The target was a tellurite resistance methyltransferase TehB-like domain-containing protein from Solirubrobacterales.

Target sequence: MSEREHWNEKHSRVQVGGWMPRPWLVDHRALLEDVSPGRALDVACGRGREALYLAEAGFEVDAVDISDVAVDAVQQAADERGLPVRATRVDLLTAPEPFPGAPYDVVIGFYFLQRSLLGPIVEALAPGGLVFYETFTRDHVEVLGREMGRDFLLDHNELLDAFSDLRVLRYREAVIGDDRSRAVASIAARKR

Starting minibinder sequence: MIFSEEEYREIAYRIQKGEFEEIAEELSDDYDEDEIDMIYHEALQFIHEKGELDEFFKEVKES

Backbone model:
Amino acid sequence: MSEREHWNEKHSRVQVGGWMPRPWLVDHRALLEDVSPGRALDVACGRGREALYLAEAGFEVDAVDISDVAVDAVQQAADERGLPVRATRVDLLTAPEPFPGAPYDVVIGFYFLQRSLLGPIVEALAPGGLVFYETFTRDHVEVLGREMGRDFLLDHNELLDAFSDLRVLRYREAVIGDDRSRAVASIAARKR
Amino acid sequence: MIFSEEEYREIAYRIQKGEFEEIAEELSDDYDEDEIDMIYHEALQFIHEKGELDEFFKEVKES
């Protein structure tokens, strides 16, 4: 069994709590087998759930967030586990070149929406690279009655439009969740 | 707006100080952690639109 296959078997088991990588990435992890382990970018990495996951899968990960506390925590967790993660504070709201380490073989964005970065995310992909992206849609308010600012909700088909130059491999707009439902759009797409 | 301007700023401040888990527990009846991530981003965008983002981070750093 290869190290990648062993890693997939180990991390296929259900883990409880907010420290696990988001299910969209884990459930579609087989797509990562189509990309040689290389470089990954975690945009607005927060607590680094996905960054650490990708590093364990064999990627060298750049993790960026505007929060010093998040960056320091991710870097400490990576260093303690011997994982190749470089966590950096980037002011994603104002930075003229938010992703100076591009290109990347994988780019991920989870529960973060700044529309001006969607183009730069596509540009940051290497040829053959994959994007995984997921966040709330308008249905989170309009169908589920939750309260969230309209500017931070995807319009219907918005990810398809934003990533229209990529080959869509997986896509959903769905209400998901058992105890606390959420309305999300989720995509996995590849750059030619 | 979900929160007042003052509440958004306080939420952002506390998260920048490393109190995400505390905020998540306090708001858990109404919001999950991914919703709180979005609330944080809403707050930062609001502060940015007022031209106060640099001042905000300076206050966090100095406190």

All structures were computer models, and the effects on binding were predicted from their interfaces rather than measured.

The first mutant carried D32A, in a binder loop where the aspartate formed a salt bridge with target R182. It came out level with the starting design in the prediction and was not kept. The alanine still lay against R182, while binder D37 gained a salt bridge to target R49. The charge at position 32 appeared dispensable.

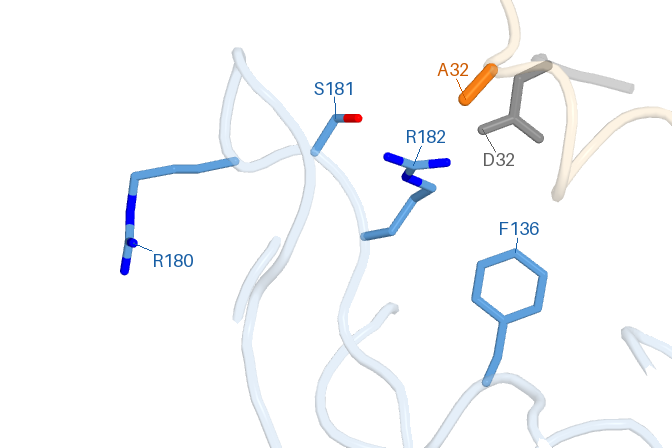
D32A near target F136, R180, S181 and R182, with the old side chain in gray, the new one in orange and target residues in blue. Here and below, any dashes link polar atoms that lie close in one sampled model; the discussion ignores those that don't recur across predictions.

Mutant 2 combined I2P, I47L and E49K. The binder's I2, in a loop, rested against target E147 and M148, whereas I47 and E49 in helix 3 had no lasting contact with the target. Predicted binding was about unchanged. P2 kept only E147, L47 still had no partner, and K49 paired with target D151. Either these changes mattered little or their effects cancelled.

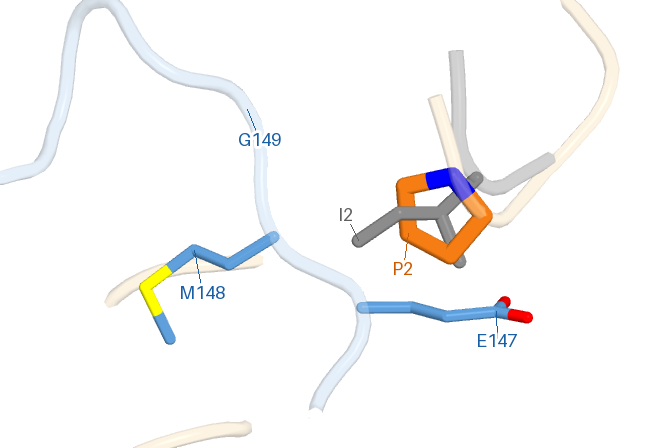
I2P beside target E147, M148 and G149.

Mutant 3, D32E, lengthened the loop acid that paired with target R182. It was a poorer predicted binder than the starting design, even though the glutamate kept the salt bridge and also touched target R180. Since alanine had been tolerated, the extra length may have been harder to accommodate than the loss of charge.

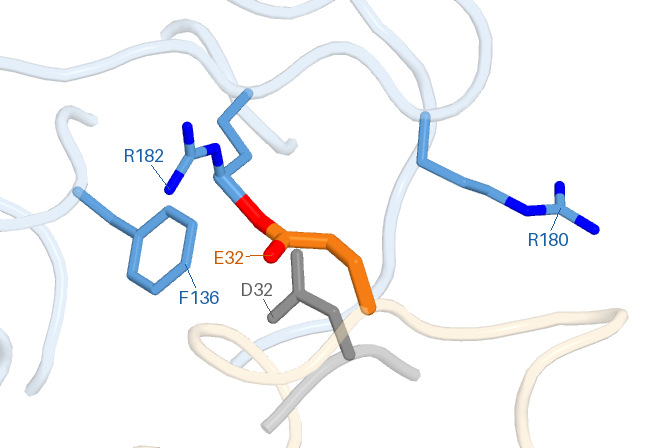
D32E with target F136, R180 and R182.

Mutant 4 replaced a cluster of acids in helix 3 through D34L, E35Q and D37Y. D34 formed salt bridges with target R22 and R182 and lay against Y111 and F136. E35 hydrogen-bonded to target H140, paired with R146 and touched F136 and M148, while D37 also paired with R22. The mutant came out far behind in the prediction and could not be placed reliably on the target. Removing so much negative charge opposite the arginines was a likely cause, though the substitutions could not be judged separately.

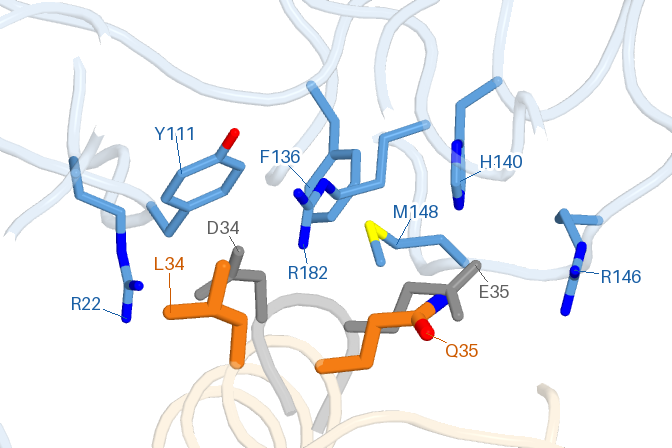
D34L and E35Q among target R22, Y111, F136, H140, R146, M148 and R182.

In mutant 5, I2P was joined by M38I. Binder I2 touched target E147 and M148, and M38 in helix 3 sat in a hydrophobic patch made by target Y111, F112, F136, M148 and F152. The prediction was essentially a tie, so the starting design stayed. P2 again lost M148, and I38 reached all of the patch except F112. A shorter, branched hydrophobic residue seemed able to do most of the methionine's job.

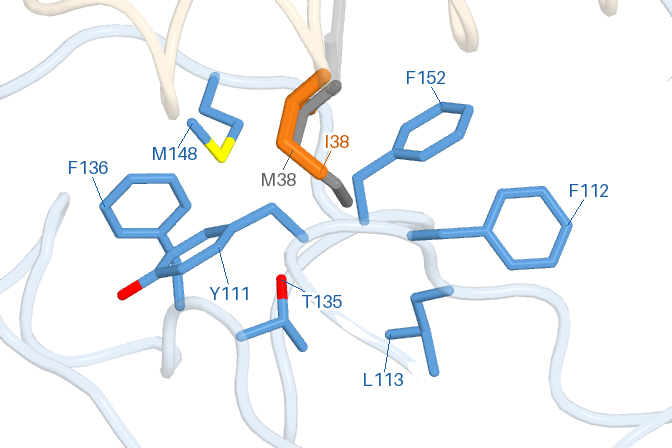
M38I among target Y111, F112, L113, T135, F136, M148 and F152.

Mutant 6 carried D30E and Y31K, at the end of helix 2 and in the following loop. Both original residues grazed target R180, and Y31 also brushed E147. This was a poorer predicted binder. E30 gained a salt bridge and a backbone hydrogen bond to target R146, and K31 bonded to the backbone of target E147, so the contacts did not explain the decline.

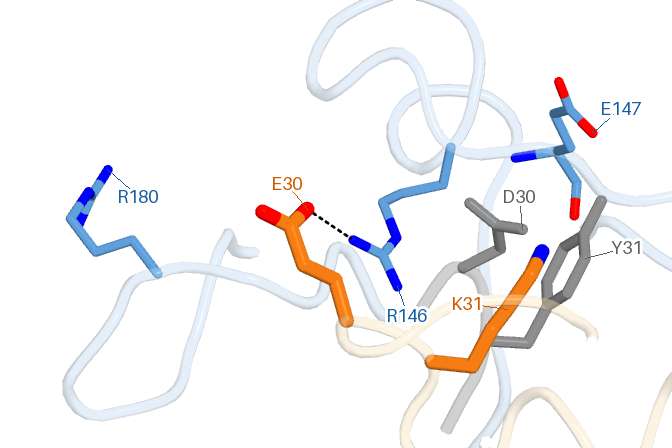
Y31K and D30E near target R146, E147 and R180.

Mutant 7 was E33A, at a helix 3 glutamate that paired with target R47. It fell behind the starting design in the prediction. The alanine only skimmed target W19, and binder E35 lost touch with target M148. Unlike the acid at position 32, this one seemed useful, probably because it complemented the nearby arginines.

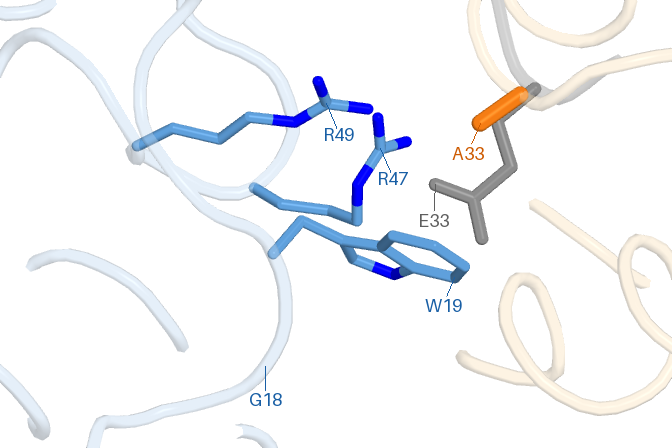
E33A with target G18, W19, R47 and R49.

Mutant 8 altered helix 3 with E35D, E42M and Q45H. E35 engaged target F136, H140, R146 and M148. E42 and Q45 both lay against target F152, and E42 also hydrogen-bonded to the backbone of G149. The mutant came out ahead in the prediction and became the best design so far. D35 kept only the bond to H140, M42 stayed on F152, and H45 touched both F152 and target L93. Elsewhere, binder M1 picked up target E147 and M148, and binder Q16 bonded to target D68. Methionine and a histidine ring may have suited the nonpolar surface around F152 better, but no single substitution could be credited.

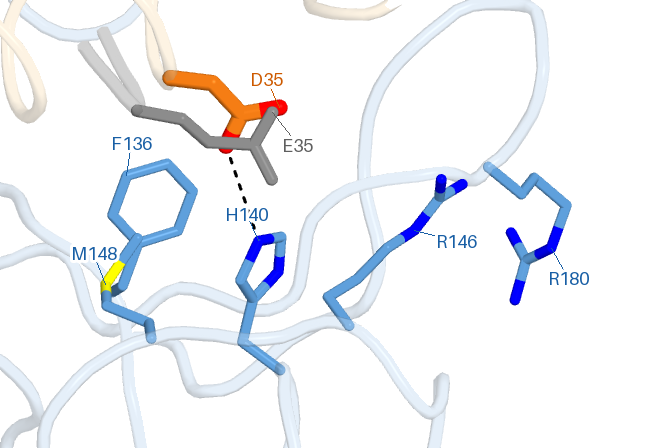
E35D near target F136, H140, R146, M148 and R180.

Built on that design, mutant 9 added D34I, D37Y and Y40I, all in helix 3. D34 paired with target R22 and R182 and hydrogen-bonded to Y111, D37 paired with R22 and R47, and Y40 touched target G46 and bonded to D65. The result was a far poorer predicted binder, with no dependable docked position. As in mutant 4, uncharged side chains had replaced both aspartates, which probably left the target's arginines short of partners.

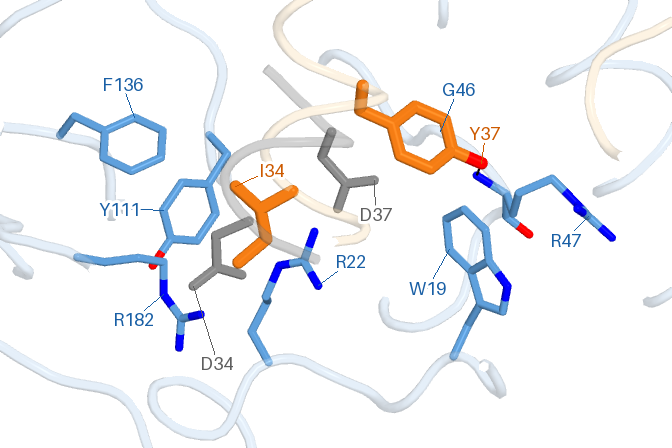
D34I and D37Y among target W19, R22, G46, R47, Y111, F136 and R182.

Mutant 10 made a single substitution in helix 2, A24K, where the alanine made only glancing contact with target R47. It landed far behind the best design so far in the prediction, and the model gave no trustworthy placement. A long, positive side chain beside R47 could have caused crowding, repulsion or both. Evidently a residue with little contact could still be hard to replace.

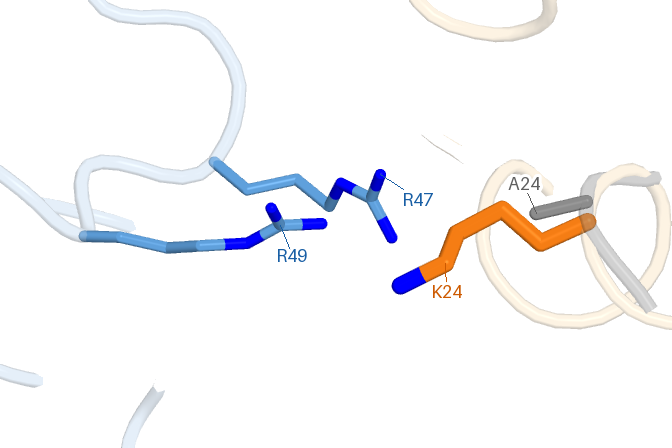
A24K, laid onto the earlier design's pose, near target R47 and R49.

Mutant 11 paired F20L in helix 2 with L44V in helix 3. The binder's F20 lay against target R47, and its L44 against target I66. In the prediction it came out far behind. Both new residues kept those partners, but binder M1 lost target E147 and M148, and other contacts shifted. The smaller side chains may have covered their partners less fully, though the contacts alone did not account for so large a drop.

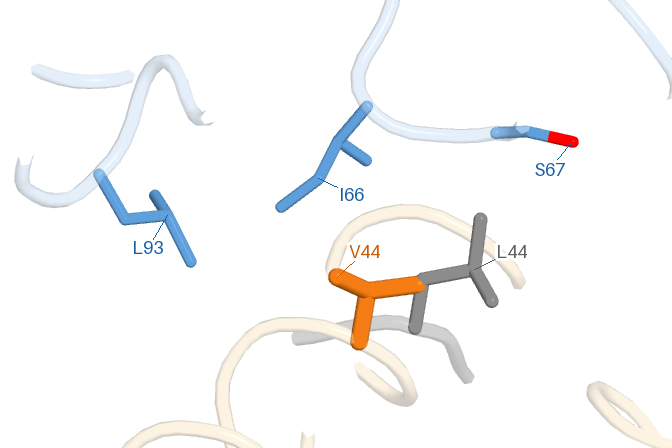
L44V beside target I66, S67 and L93.

Mutant 12 carried E22M and D37V. Binder E22 in helix 2 had no regular partner, while D37 formed salt bridges with target R22 and R47. This mutant was a far poorer predicted binder. Neither new residue held a contact with the target, and binder M1 again lost its contacts. The missing D37 salt bridges were the likelier cause, although an effect of E22M on the binder itself could not be excluded.

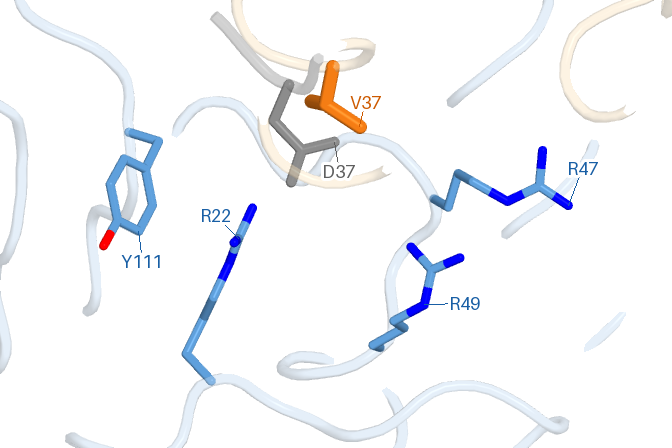
D37V with target R22, R47, R49 and Y111.

Mutant 13 was L44F alone, at the helix 3 leucine that rested on target I66. It was a better predicted binder and took over as the best design so far. F44 kept the same partner. The backbones of binder S28 and D29 gained hydrogen bonds to target R180, and binder D35 reached target F136, while the M1 contacts disappeared. The larger ring probably covered I66 more fully, which also fitted the poor showing of the mutant with valine here.

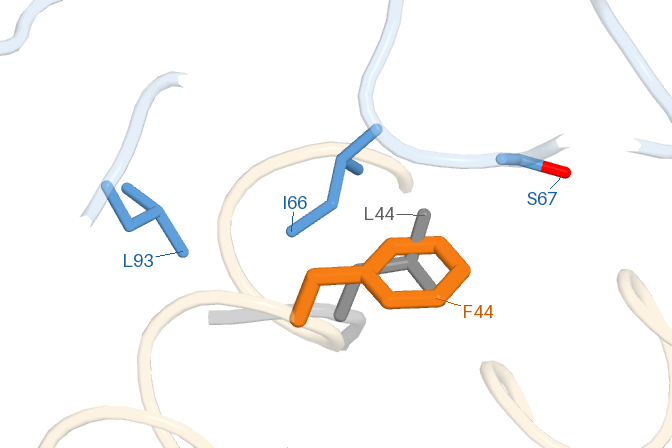
L44F beside target I66, S67 and L93.

Mutant 14 added D32S and Y40R to that design. In the loop, D32 touched target R180 and paired with R182. In helix 3, Y40 lay against target D65 and hydrogen-bonded to it. The pair came out ahead in the prediction, making this the best design so far. S32 simply rested against R182, and R40 formed a salt bridge with D65. A positive partner for that aspartate was a plausible source of the gain, given that shrinking position 32 had earlier been neutral, but neither substitution was tested alone.

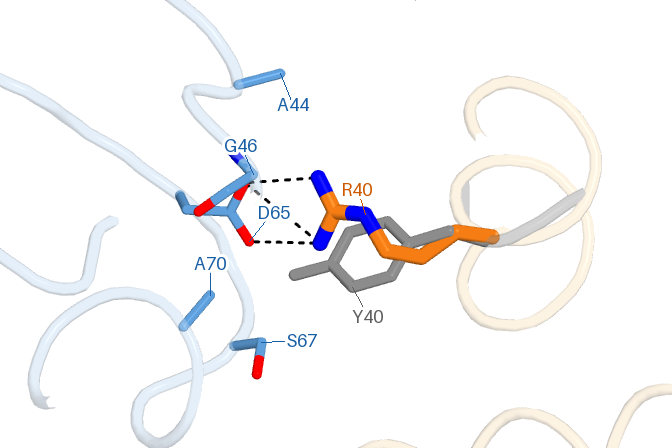
Y40R near target A44, G46, D65, S67 and A70.

Mutant 15 combined D34P in helix 3 with L53Y in helix 4. D34 paired with target R22 and R182 and bonded to Y111, although it also sat close to the like-charged E134. L53 touched target I66. The mutant was a far poorer predicted binder. P34 still lay against Y111 and R182 but made no salt bridges or hydrogen bonds. Y53 kept I66, touched target D91 and bonded to R89. Losing the aspartate's polar network probably outweighed both those additions and any relief from repulsion by E134.

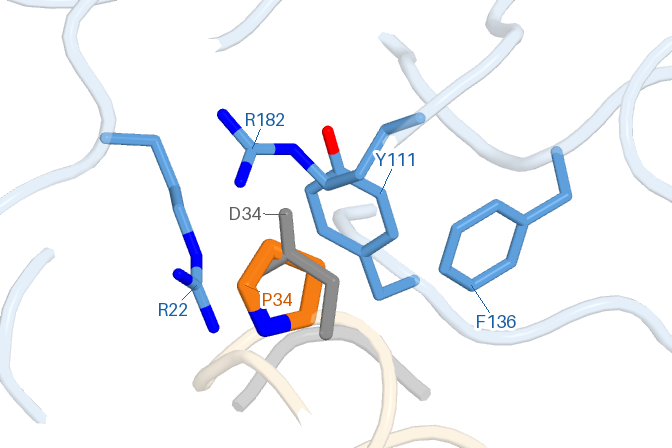
D34P among target R22, Y111, F136 and R182.

Mutant 16 carried Q16N, R40Y and F57E. Q16 in helix 1 hydrogen-bonded to target S67 and D68, R40 paired with target D65, and F57 in helix 4 lay against target I66 and R89. The prediction put it far behind the best design so far. The shorter N16 reached only S67, Y40 returned to a hydrogen bond with D65, and E57 gave up I66 while forming a salt bridge with R89. That new pair apparently could not offset the combined losses.

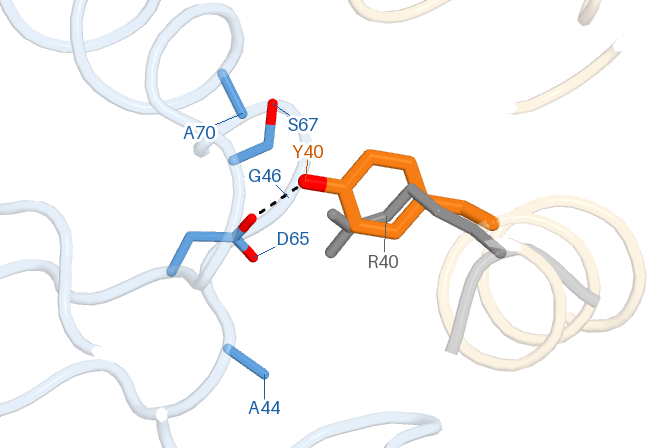
R40Y near target A44, G46, D65, S67 and A70.

Mutant 17 combined F20V and D37L. F20 in helix 2 rested against target W19 and R47, and D37 in helix 3 paired with target R22. It came out behind in the prediction. V20 hardly reached R47, and L37 lay against R22 and Y111 without a charge to offer. Binder E33 took up a salt bridge with R22, which may have softened the loss of the ring and the aspartate.

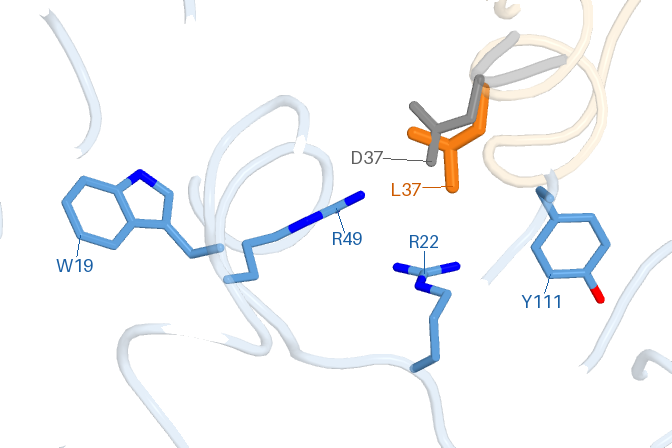
D37L among target W19, R22, R49 and Y111.

Mutant 14 was therefore the best design overall, carrying D32S, E35D, Y40R, E42M, L44F and Q45H. It had a confidently modelled interface and was a far better predicted binder than the starting design.

Final sequence: MIFSEEEYREIAYRIQKGEFEEIAEELSDDYSEDDIDMIRHMAFHFIHEKGELDEFFKEVKES

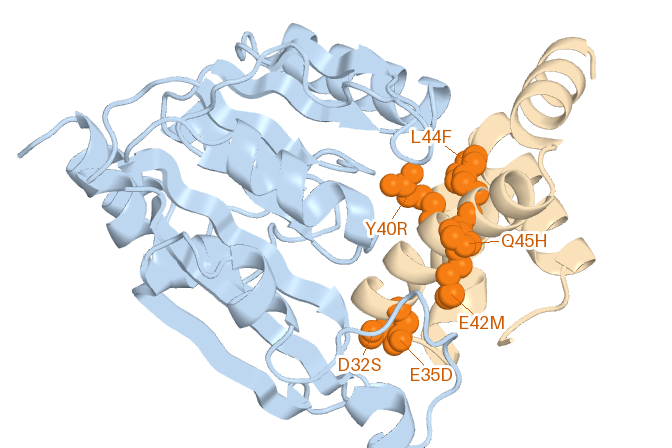
The whole final complex, with the target in pale blue, the binder in pale orange and side chains that differ from the start as orange spheres.

The predictions favored a binder whose helix 3 carried most of the interface, with an acidic beginning followed by a largely hydrophobic face. Aspartates at binder positions 34 and 37 met target R22, with D34 also engaging R182 and Y111. Every mutant that replaced either came out behind in the prediction, though always alongside other substitutions. Glutamate was preferred to alanine at position 33, and an acid at 35 bonded to target H140. Farther along, the favored design had methionine at 38, where isoleucine was tolerated, and placed H41, M42, H45 and F46 around target F152. Arginine at 40 complemented target D65, and phenylalanine at 44 covered target I66 with help from binder L53 and F57. Outside that helix, the predictions favored keeping Q16 opposite target S67 and D68, an aromatic ring at 20 against target W19 and R47, and small residues at 24 and 32.

The changes to avoid, by the same predictions, were stripping acids from the face opposite the target's arginines, putting lysine at 24 and lengthening the acid at 32. Shrinking positions 20 or 44 was also suspect, though it was only tried in combination. New polar contacts at the edges, as at 30, 31, 53 and 57, were not enough to make a better predicted binder.